Mutations in a minibinder designed against CdiIo1

The target is CdiIo1 from Pseudomonas.

Target sequence: MNSSCQHVLCGLVDFSKKLPDNVVKVKKGMTFFVERSALYSLSILKLLFFVSVNSSAKKIFFCFLVAQKNKFEISSVYEVDLLEINFTEIENRLCALYEKHVLVGEVGRIVAFSDMVSWVLYEEVLEELGVLVMLDETKSVYSNFDFGEFVSREFMMEQADLGLYRKEYVDKLISNY

Starting minibinder: PEAIIRELRGSPRLPYRPVRVRYDGVAYAYRVFVGGGSLTVVLVRAFRPDDPEDGPPVPSPEAAALALAYVEERR

Folding the sequences together gives this model.
């Protein structure tokens, strides 16, 4: 288990909290919501890699965390070297890790970030919902990117009106992110 | 009772299809696994949106059948 990854995780995420609370500790610039797992959206993965390279990152870490209420324990870490990108291999590896650790109930949270920490992706497995937090200094890079794979705040409010989410949960989520 | 059925957005690479069903006052979250000629439905969670407190998930054969039919029609 990577001890430097563990140190970074404690600085990024308040593991005593869950969504819709402010789980991500860093100052929020732009925030995005994802359903299911963003790790298996090629367009989102490409965005994360593009932003990481633009911030001079060399690595991305995908951390799979043991299902526990208010503390963390790392189950596995998948480290990607940005100089040796193969999206097919990355997708296959992420799918294999998901099947091995997440579907069996071992993993409750997934946290991804670059070694420059220009963004943080935080996902709760049981909720099948996550947040992507990007720091403000990268705003101009996003101006022409298509964010169609994310779910909007308006969409989330509509789902709550239909009773697919609790209204209180969505109201807090939108307020905190 | 009327039903609302929606599949979550996301990658087709996952070995299941996540289906949300609102039925008879309860919101259900299902995973539907597609294998060969059959479907398997797993209940992940359930809650009453209008109730601030949750008890254990309440199974519903009717809601599960709706999730299965949804996926079967879109295989």
């Amino acid at each position: 288990m990577n001890s430097s990854c563990q140190h970074v995780l404690c600085g990024l995420v308040d593991f005593s909290k869950k969504l819709p609370d402010n789980v991500v500790k860093v100052k929020k610039g732009m925030t995005f919501f994802v359903e299911r797992s963003a790790l298996y959206s090629l367009s989102i993965l490409k965005l994360l890699f593009f932003v990481s390279v633009n911030s001079s990152a060399k690595k991305i870490f995908f951390c799979f965390l043991v299902a526990q209420k208010n503390k963390f324990e790392i189950s596995s870490v998948y480290e990607v070297d940005l100089l040796e990108i193969n999206f097919t291999e990355i997708e296959n590896r992420l799918c294999a890790l998901y099947e091995k650790h997440v579907l069996v109930g071992e993993v409750g949270r997934i946290v991804a970030f670059s070694d420059m920490v220009s963004w943080v992706l935080y996902e709760e497995v049981l909720e099948e919902l996550g947040v992507l937090v990007m720091l403000d200094e990268t705003k101009s890079v996003y101006s022409n990117f298509d964010f169609g794979e994310f779910v909007s705040r308006e969409f989330m409010m509509e789902q709550a009106d239909l009773g697919l989410y609790r209204k209180e949960y969505v109201d807090k989520l939108i307020s905190n992110y | 009772p009327e039903a609302i059925i929606r599949e979550l957005r996301g990658s087709p690479r996952l070995p299941y299809r996540p289906v949300r069903v609102r039925y008879d006052g309860v919101a259900y979250a299902y995973r539907v696994f597609v294998g060969g000629g059959s479907l398997t439905v797993v209940l992940v969670r359930a809650f009453r949106p209008d109730d601030p407190e949750d008890g254990p998930p309440v199974p519903s054969p009717e809601a599960a059948a709706l999730a299965l039919a949804y996926v079967e029609e879109r295989r």

All structures and outcomes here are computed rather than measured, with the effect of each change inferred from a prediction of the complex.

The first trial makes p.Leu8Asn, p.Gly10Glu and p.Arg20Asn in the binder, and modelling indicates greatly impaired binding relative to the start. Binder Leu8 and Arg20 both reach target Glu128, by packing and by a salt bridge, and neither asparagine does. Hydrogen bonds from binder Gly10 to target Arg36 and from binder Arg20 to the backbone of target Glu127 also disappear. Any of these losses may matter, and the starting design stays.

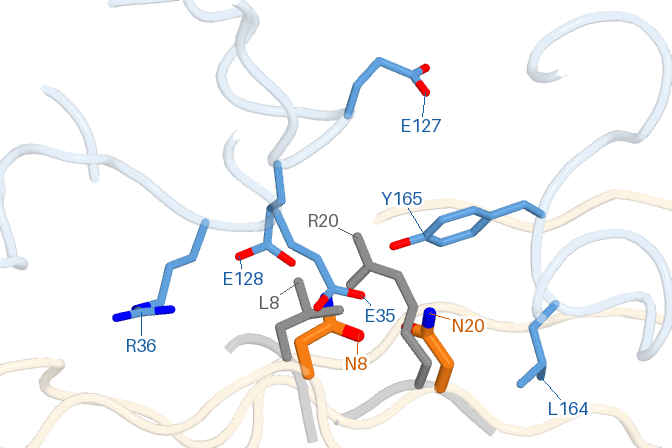
Binder p.Leu8Asn and p.Arg20Asn with target Glu35, Glu127 and Glu128, showing old side chains in gray, new ones in orange and target residues in blue. Each close-up shows one of several predicted models, with close polar atoms joined by dashes; the description keeps to bonds found in a majority of the models.

In the trial of p.Arg6Asn, p.Arg20Asn and p.Phe47Met, predicted binding suffers badly. Binder Asn6 still hydrogen-bonds to target Gln159, but lacks the charge and length with which arginine pairs with Glu35 and lies against Phe155. Binder position 20 again loses its polar links, while Met47 keeps the phenylalanine's partners. The missing arginines are plausible causes, and the set is discarded.

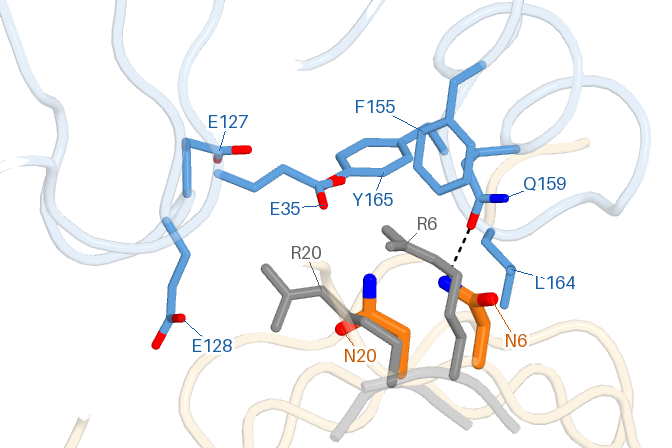
Binder p.Arg6Asn and p.Arg20Asn with target Glu35, Glu128, Phe155 and Gln159.

With p.Pro18Ala, p.Ala29Ser and p.Ser38Glu, the modelled complex seems about as tightly bound as the start. Binder Ala18 rests on target Arg36 as proline does, and the other two positions make no lasting contact. Binder Arg20 exchanges its salt bridge to target Glu128 for contacts with Leu164 and Tyr165, suggesting that this bridge is replaceable. Nothing is carried forward.

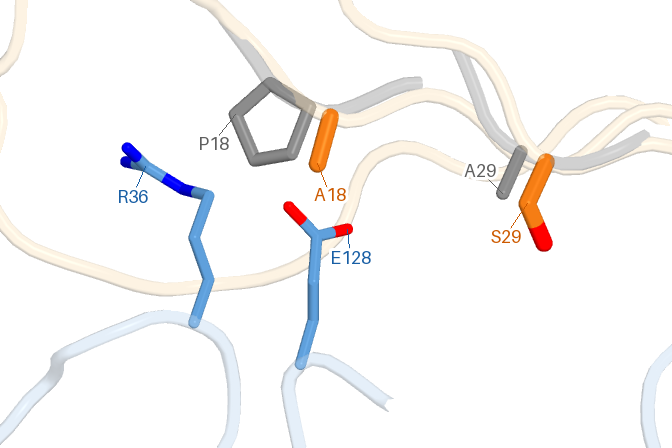
Binder p.Pro18Ala and p.Ala29Ser with target Arg36 and Glu128.

With p.Arg13Lys, p.Leu14Lys and p.Arg45Pro, the binder is predicted to hold the target less firmly. Binder Lys13 preserves the salt bridge to target Glu91, but Lys14 loses leucine's packing against target Tyr98. Proline at binder position 45 removes a salt bridge to target Glu127 and, having no amide hydrogen, may also unsettle its strand. The mutations are dropped.

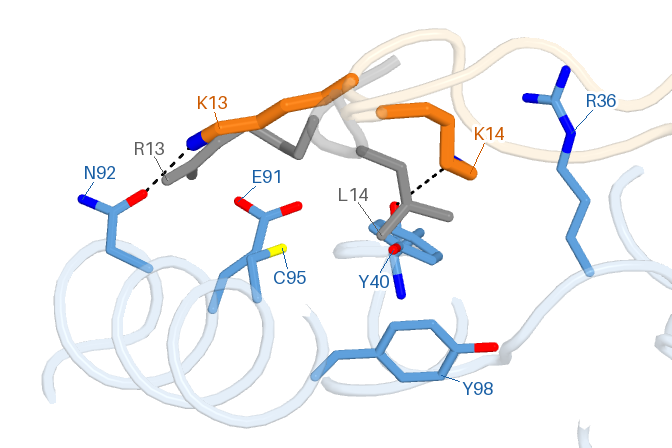
Binder p.Leu14Lys and p.Arg13Lys with target Tyr40, Glu91 and Tyr98.

Modelling of p.Leu8Phe, p.Arg17Lys and p.Asp54Ser gives severely impaired binding. Binder Phe8 touches target Tyr165 instead of Glu128, and nearby binder Arg6 loses its salt bridge to target Glu35 and its packing on Phe155 and Gln159. The other two sites have little or no contact, so the ring may be crowding the arginine. The start remains the best design so far.

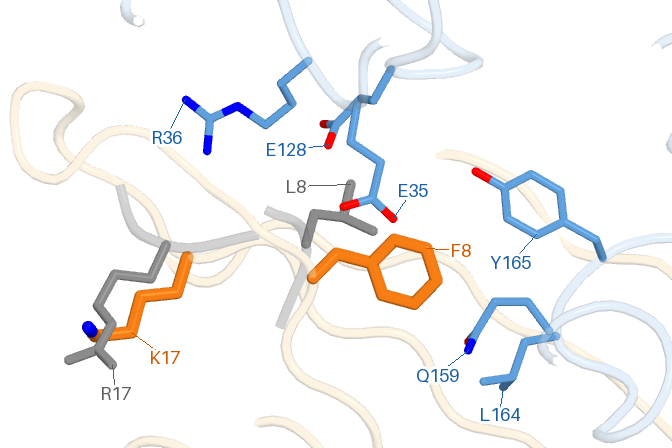
Binder p.Leu8Phe and p.Arg17Lys with target Glu35, Arg36, Glu128 and Tyr165.

As for p.Leu14Glu, p.Arg45Ala and p.Phe47Val, computed binding suffers greatly. Binder Glu14 gains a salt bridge to target Arg36 but leaves Tyr98. The short Ala45 and Val47 give up the binder's contacts from these positions to target Glu127, Tyr165 and Arg166. One new ion pair apparently cannot repay so much lost contact, and the set is rejected.

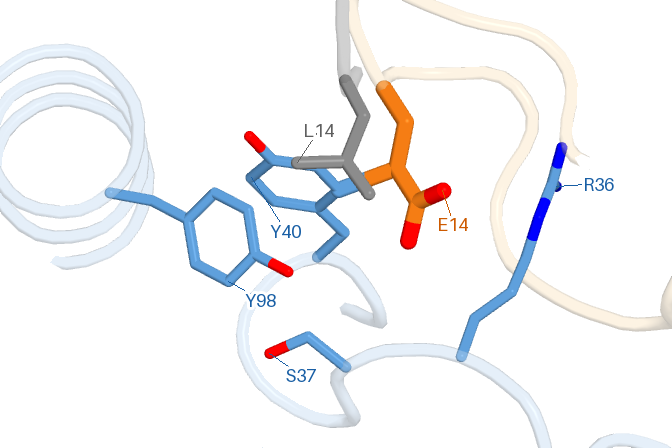
Binder p.Leu14Glu with target Arg36, Tyr40 and Tyr98.

With p.Arg9Pro, p.Gly10Pro and p.Val44Leu, the predicted complex seems more loosely bound. Binder Arg9 hydrogen-bonds to the backbone of target Gly148 and Phe150 and leans on Val151, all of which proline forfeits. Consecutive prolines may also constrain the loop, while binder Leu44 meets target Glu128 in place of Leu126. None is kept.

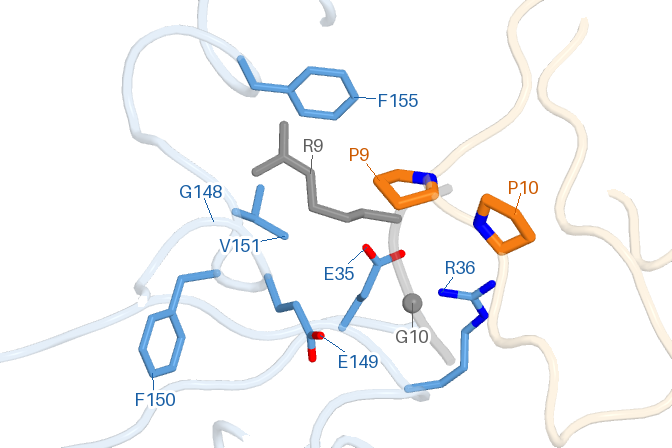
Binder p.Arg9Pro and p.Gly10Pro with target Arg36, Gly148, Phe150 and Val151.

Carrying p.Ser11Trp, p.Val44Asn and p.Phe47Trp, the binder is expected to hold the target about as firmly as before. Binder Trp11 retains serine's contacts and spreads onto target Ser41, Glu91 and Cys95. However, binder Asn44 only grazes target Leu126, and binder Trp47 loses target Tyr165. Gains and losses may cancel, and the starting design stands.

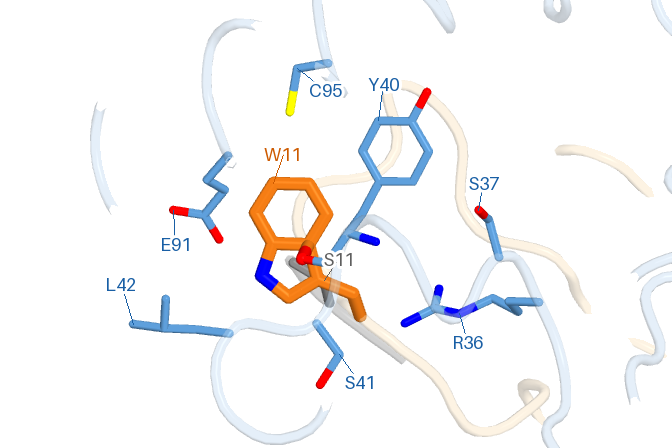
Binder p.Ser11Trp with target Tyr40, Ser41, Glu91 and Cys95.

The prediction for p.Glu7Thr, p.Arg9Gly and p.Arg22Trp is impaired binding. Binder Thr7 cannot form glutamate's salt bridge to target Arg36. Binder Gly9 still makes backbone hydrogen bonds but has no side chain to reach target Gly148, Phe150 and Val151. Since binder Trp22 stays against target Gly163, the first two changes offer the readier explanation. The set is abandoned.

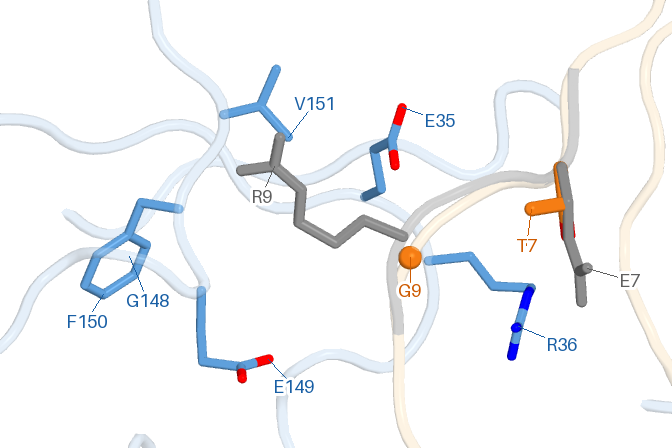
Binder p.Arg9Gly and p.Glu7Thr with target Glu35, Arg36, Gly148 and Val151.

In the trial of p.Ile4Tyr, p.Arg22Leu and p.Arg31Lys, predicted binding is essentially unaffected. Binder Tyr4 extends its packing beyond target Leu162 to Gln159 and Leu164 and adds a hydrogen bond, while binder Leu22 keeps target Gly163. Binder Lys31, despite its charge, loses the salt bridge to target Glu128, perhaps offsetting the gain. The start is retained.

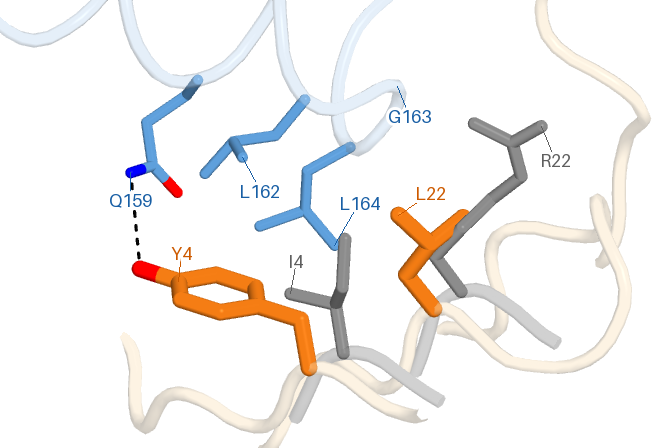
Binder p.Ile4Tyr and p.Arg22Leu with target Gln159, Leu162, Gly163 and Leu164.

With p.Pro18Ala, p.Glu53Asp and p.Gly55Glu, the computed complex seems about as tightly bound. Binder Ala18 now only brushes target Arg36, and neither loop position engages the target before or after. Binder Tyr16 and Arg31 lose polar links to target Glu128 without evident cost, which the contacts do not explain. These mutations are set aside.

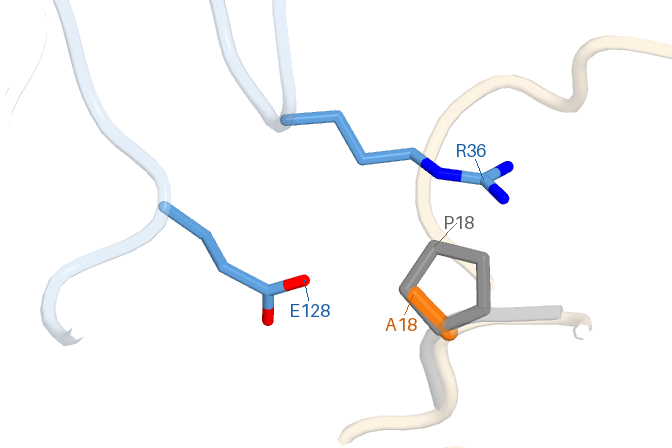
Binder p.Pro18Ala with target Arg36 and Glu128.

With p.Leu14Ile, p.Arg22Asn and p.Asp51Glu, the modelled binder holds the target about as firmly. Binder Ile14 preserves packing on target Arg36, Tyr40 and Tyr98, whereas lysine and glutamate lose the last, so this site appears to suit an aliphatic side chain. New hydrogen bonds from binder Asn22 and the Glu51 backbone, to target Gly163 and Arg166 respectively, bring no net advantage, and the set is not adopted.

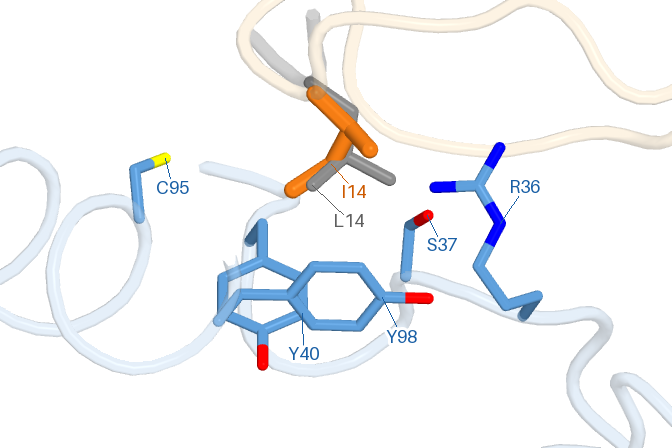
Binder p.Leu14Ile with target Arg36, Tyr40 and Tyr98.

Modelling of p.Ile4Val, p.Leu8Trp and p.Phe47Leu points to impaired binding. Binder Trp8 reaches target Phe155 and Gln159, while binder Arg6 loses its packing on the first, its hydrogen bond to the second and its salt bridge to target Glu35. As with phenylalanine, a large ring seems to compete with the arginine. Binder Val4 keeps target Leu162, but binder Leu47 loses target Tyr165, another possible cost. All three are dropped.

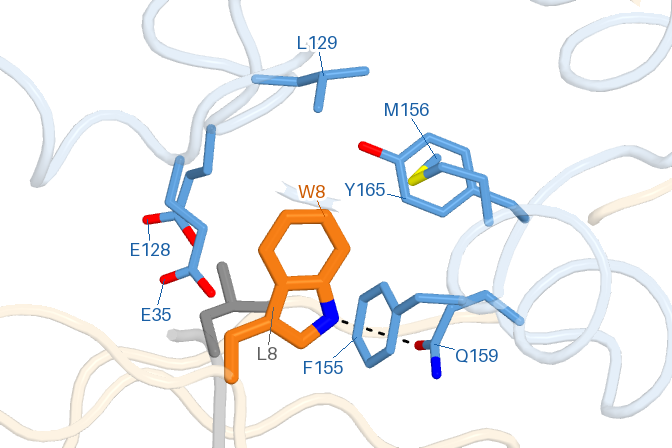
Binder p.Leu8Trp with target Glu35, Phe155, Gln159 and Tyr165.

For p.Pro15Arg, p.Arg48Tyr and p.Asp51Ala, computed binding is little affected. Binder Arg15 leaves target Leu103 but adds a backbone hydrogen bond to Glu99. Binder Tyr48 and Ala51 bond to target Arg166 through their backbones, which may explain why these side chains can vary. The start is still the best design so far.

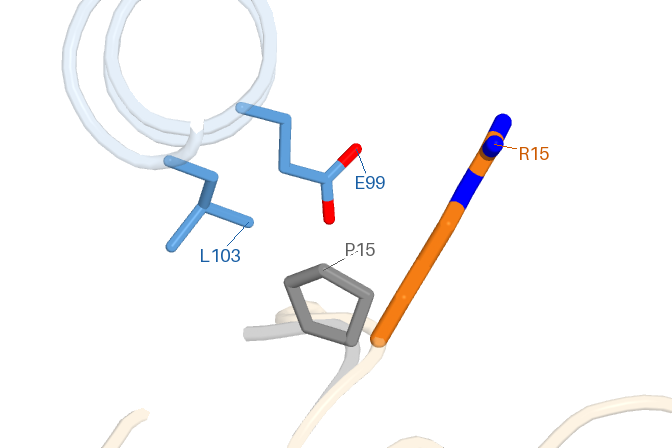
Binder p.Pro15Arg with target Glu99 and Leu103.

With p.Arg6Thr, p.Arg9Lys and p.Tyr16His, the predicted complex seems far more loosely bound. Binder Thr6, in the first strand, keeps target Leu164 but gives up Glu35, Phe155 and Gln159. In the second strand, binder His16 appears too short to make tyrosine's hydrogen bonds to target Tyr98 and Glu128. Binder Lys9 preserves most of arginine's contacts, so the two strand mutations are the likelier causes. The set is discarded.

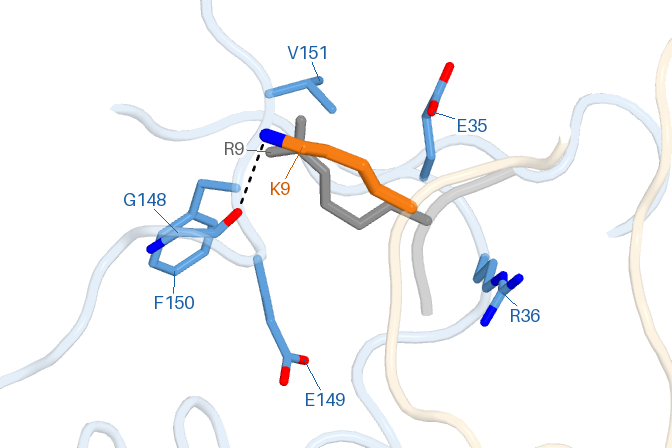
Binder p.Arg9Lys with target Glu35, Arg36, Gly148 and Val151.

With p.Pro18Ala, p.Ala29Leu and p.Pro56Glu, the binder is predicted to hold the target more firmly. Binder Leu29, in the third strand, packs against target Glu127 and Glu128, which neither alanine nor serine steadily reaches; even charged residues offer methylene groups for such packing. Binder Ala18 touches target Glu128 as well as Arg36, and binder Glu56 makes no lasting contact. Filling a gap at position 29 is a plausible explanation, although no trial isolates it. All three mutations enter the best design so far.

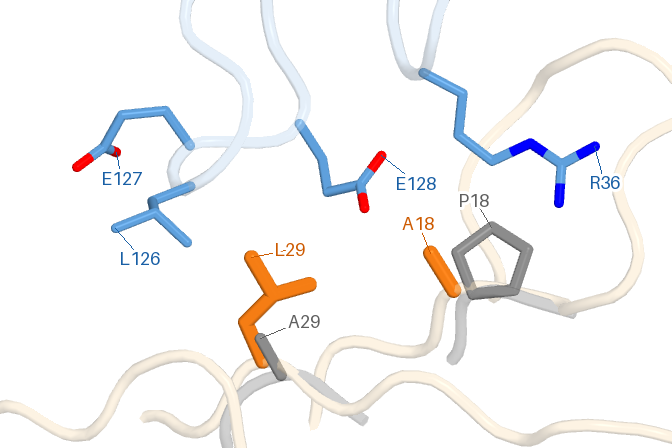
Binder p.Pro18Ala and p.Ala29Leu with target Arg36, Glu127 and Glu128.

Modelling of p.Gly10Arg, p.Arg13Glu and p.Arg22His indicates improved binding over that design. Binder Arg10 finds no stable partner, and binder His22 keeps arginine's contacts with target Gly163. Binder Glu13 rests on target Cys95 but replaces a salt bridge to Glu91 with a normally unfavorable meeting of like charges. These contacts do not explain the gain. Binder Arg9 shifts its hydrogen bonds from target Gly148 and Phe150 toward Glu35 and Arg36, so a rearranged loop may contribute. All three mutations are kept.

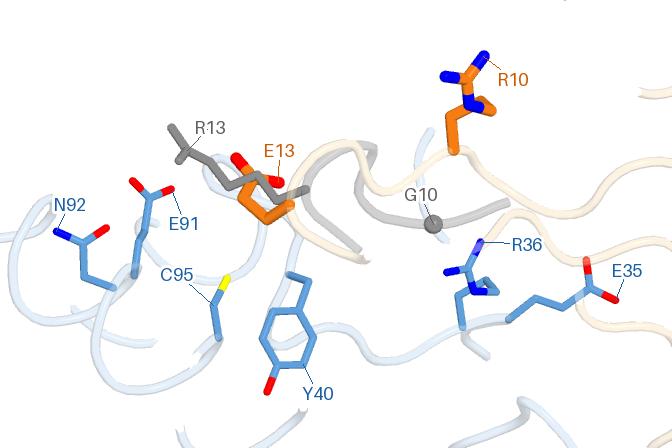
Binder p.Arg13Glu and p.Gly10Arg with target Glu35, Arg36, Glu91 and Cys95.

The best design overall carries p.Gly10Arg, p.Arg13Glu, p.Pro18Ala, p.Arg22His, p.Ala29Leu and p.Pro56Glu. It is predicted to bind better than the start, and its interface is modelled with confidence.

Final minibinder: PEAIIRELRRSPELPYRAVRVHYDGVAYLYRVFVGGGSLTVVLVRAFRPDDPEDGEPVPSPEAAALALAYVEERR

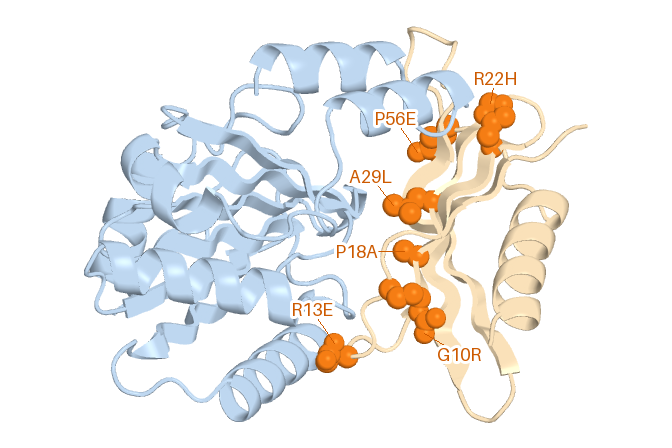
The whole final complex, with the target in pale blue, the binder in pale orange and the side chains that differ from the start as orange spheres.

Because the mutations come in groups, each positional preference is an inference. The predictions favor a binder with arginine at position 6 to span target Glu35, Phe155 and Gln159, and long hydrogen-bond donors at 9 and 20 to reach the target's backbone. They also favor keeping binder Tyr16 against target Tyr98 and Glu128, and binder Arg45 paired with target Glu127. For packing, they favor leucine at binder position 8 beside target Glu35, leucine or isoleucine at 14 on target Tyr40 and Tyr98, leucine at 29 on target Glu127 and Glu128, and an aromatic ring at 47 against target Arg166. Binder positions 15, 18, 22, 48 and 51 appear more tolerant.

The changes to avoid are those that accompany weaker predicted binding: a large ring or asparagine at binder position 8, a charge at 14, prolines at 9, 10 or 45, and shorter side chains at 6, 9, 16, 20, 45 or 47.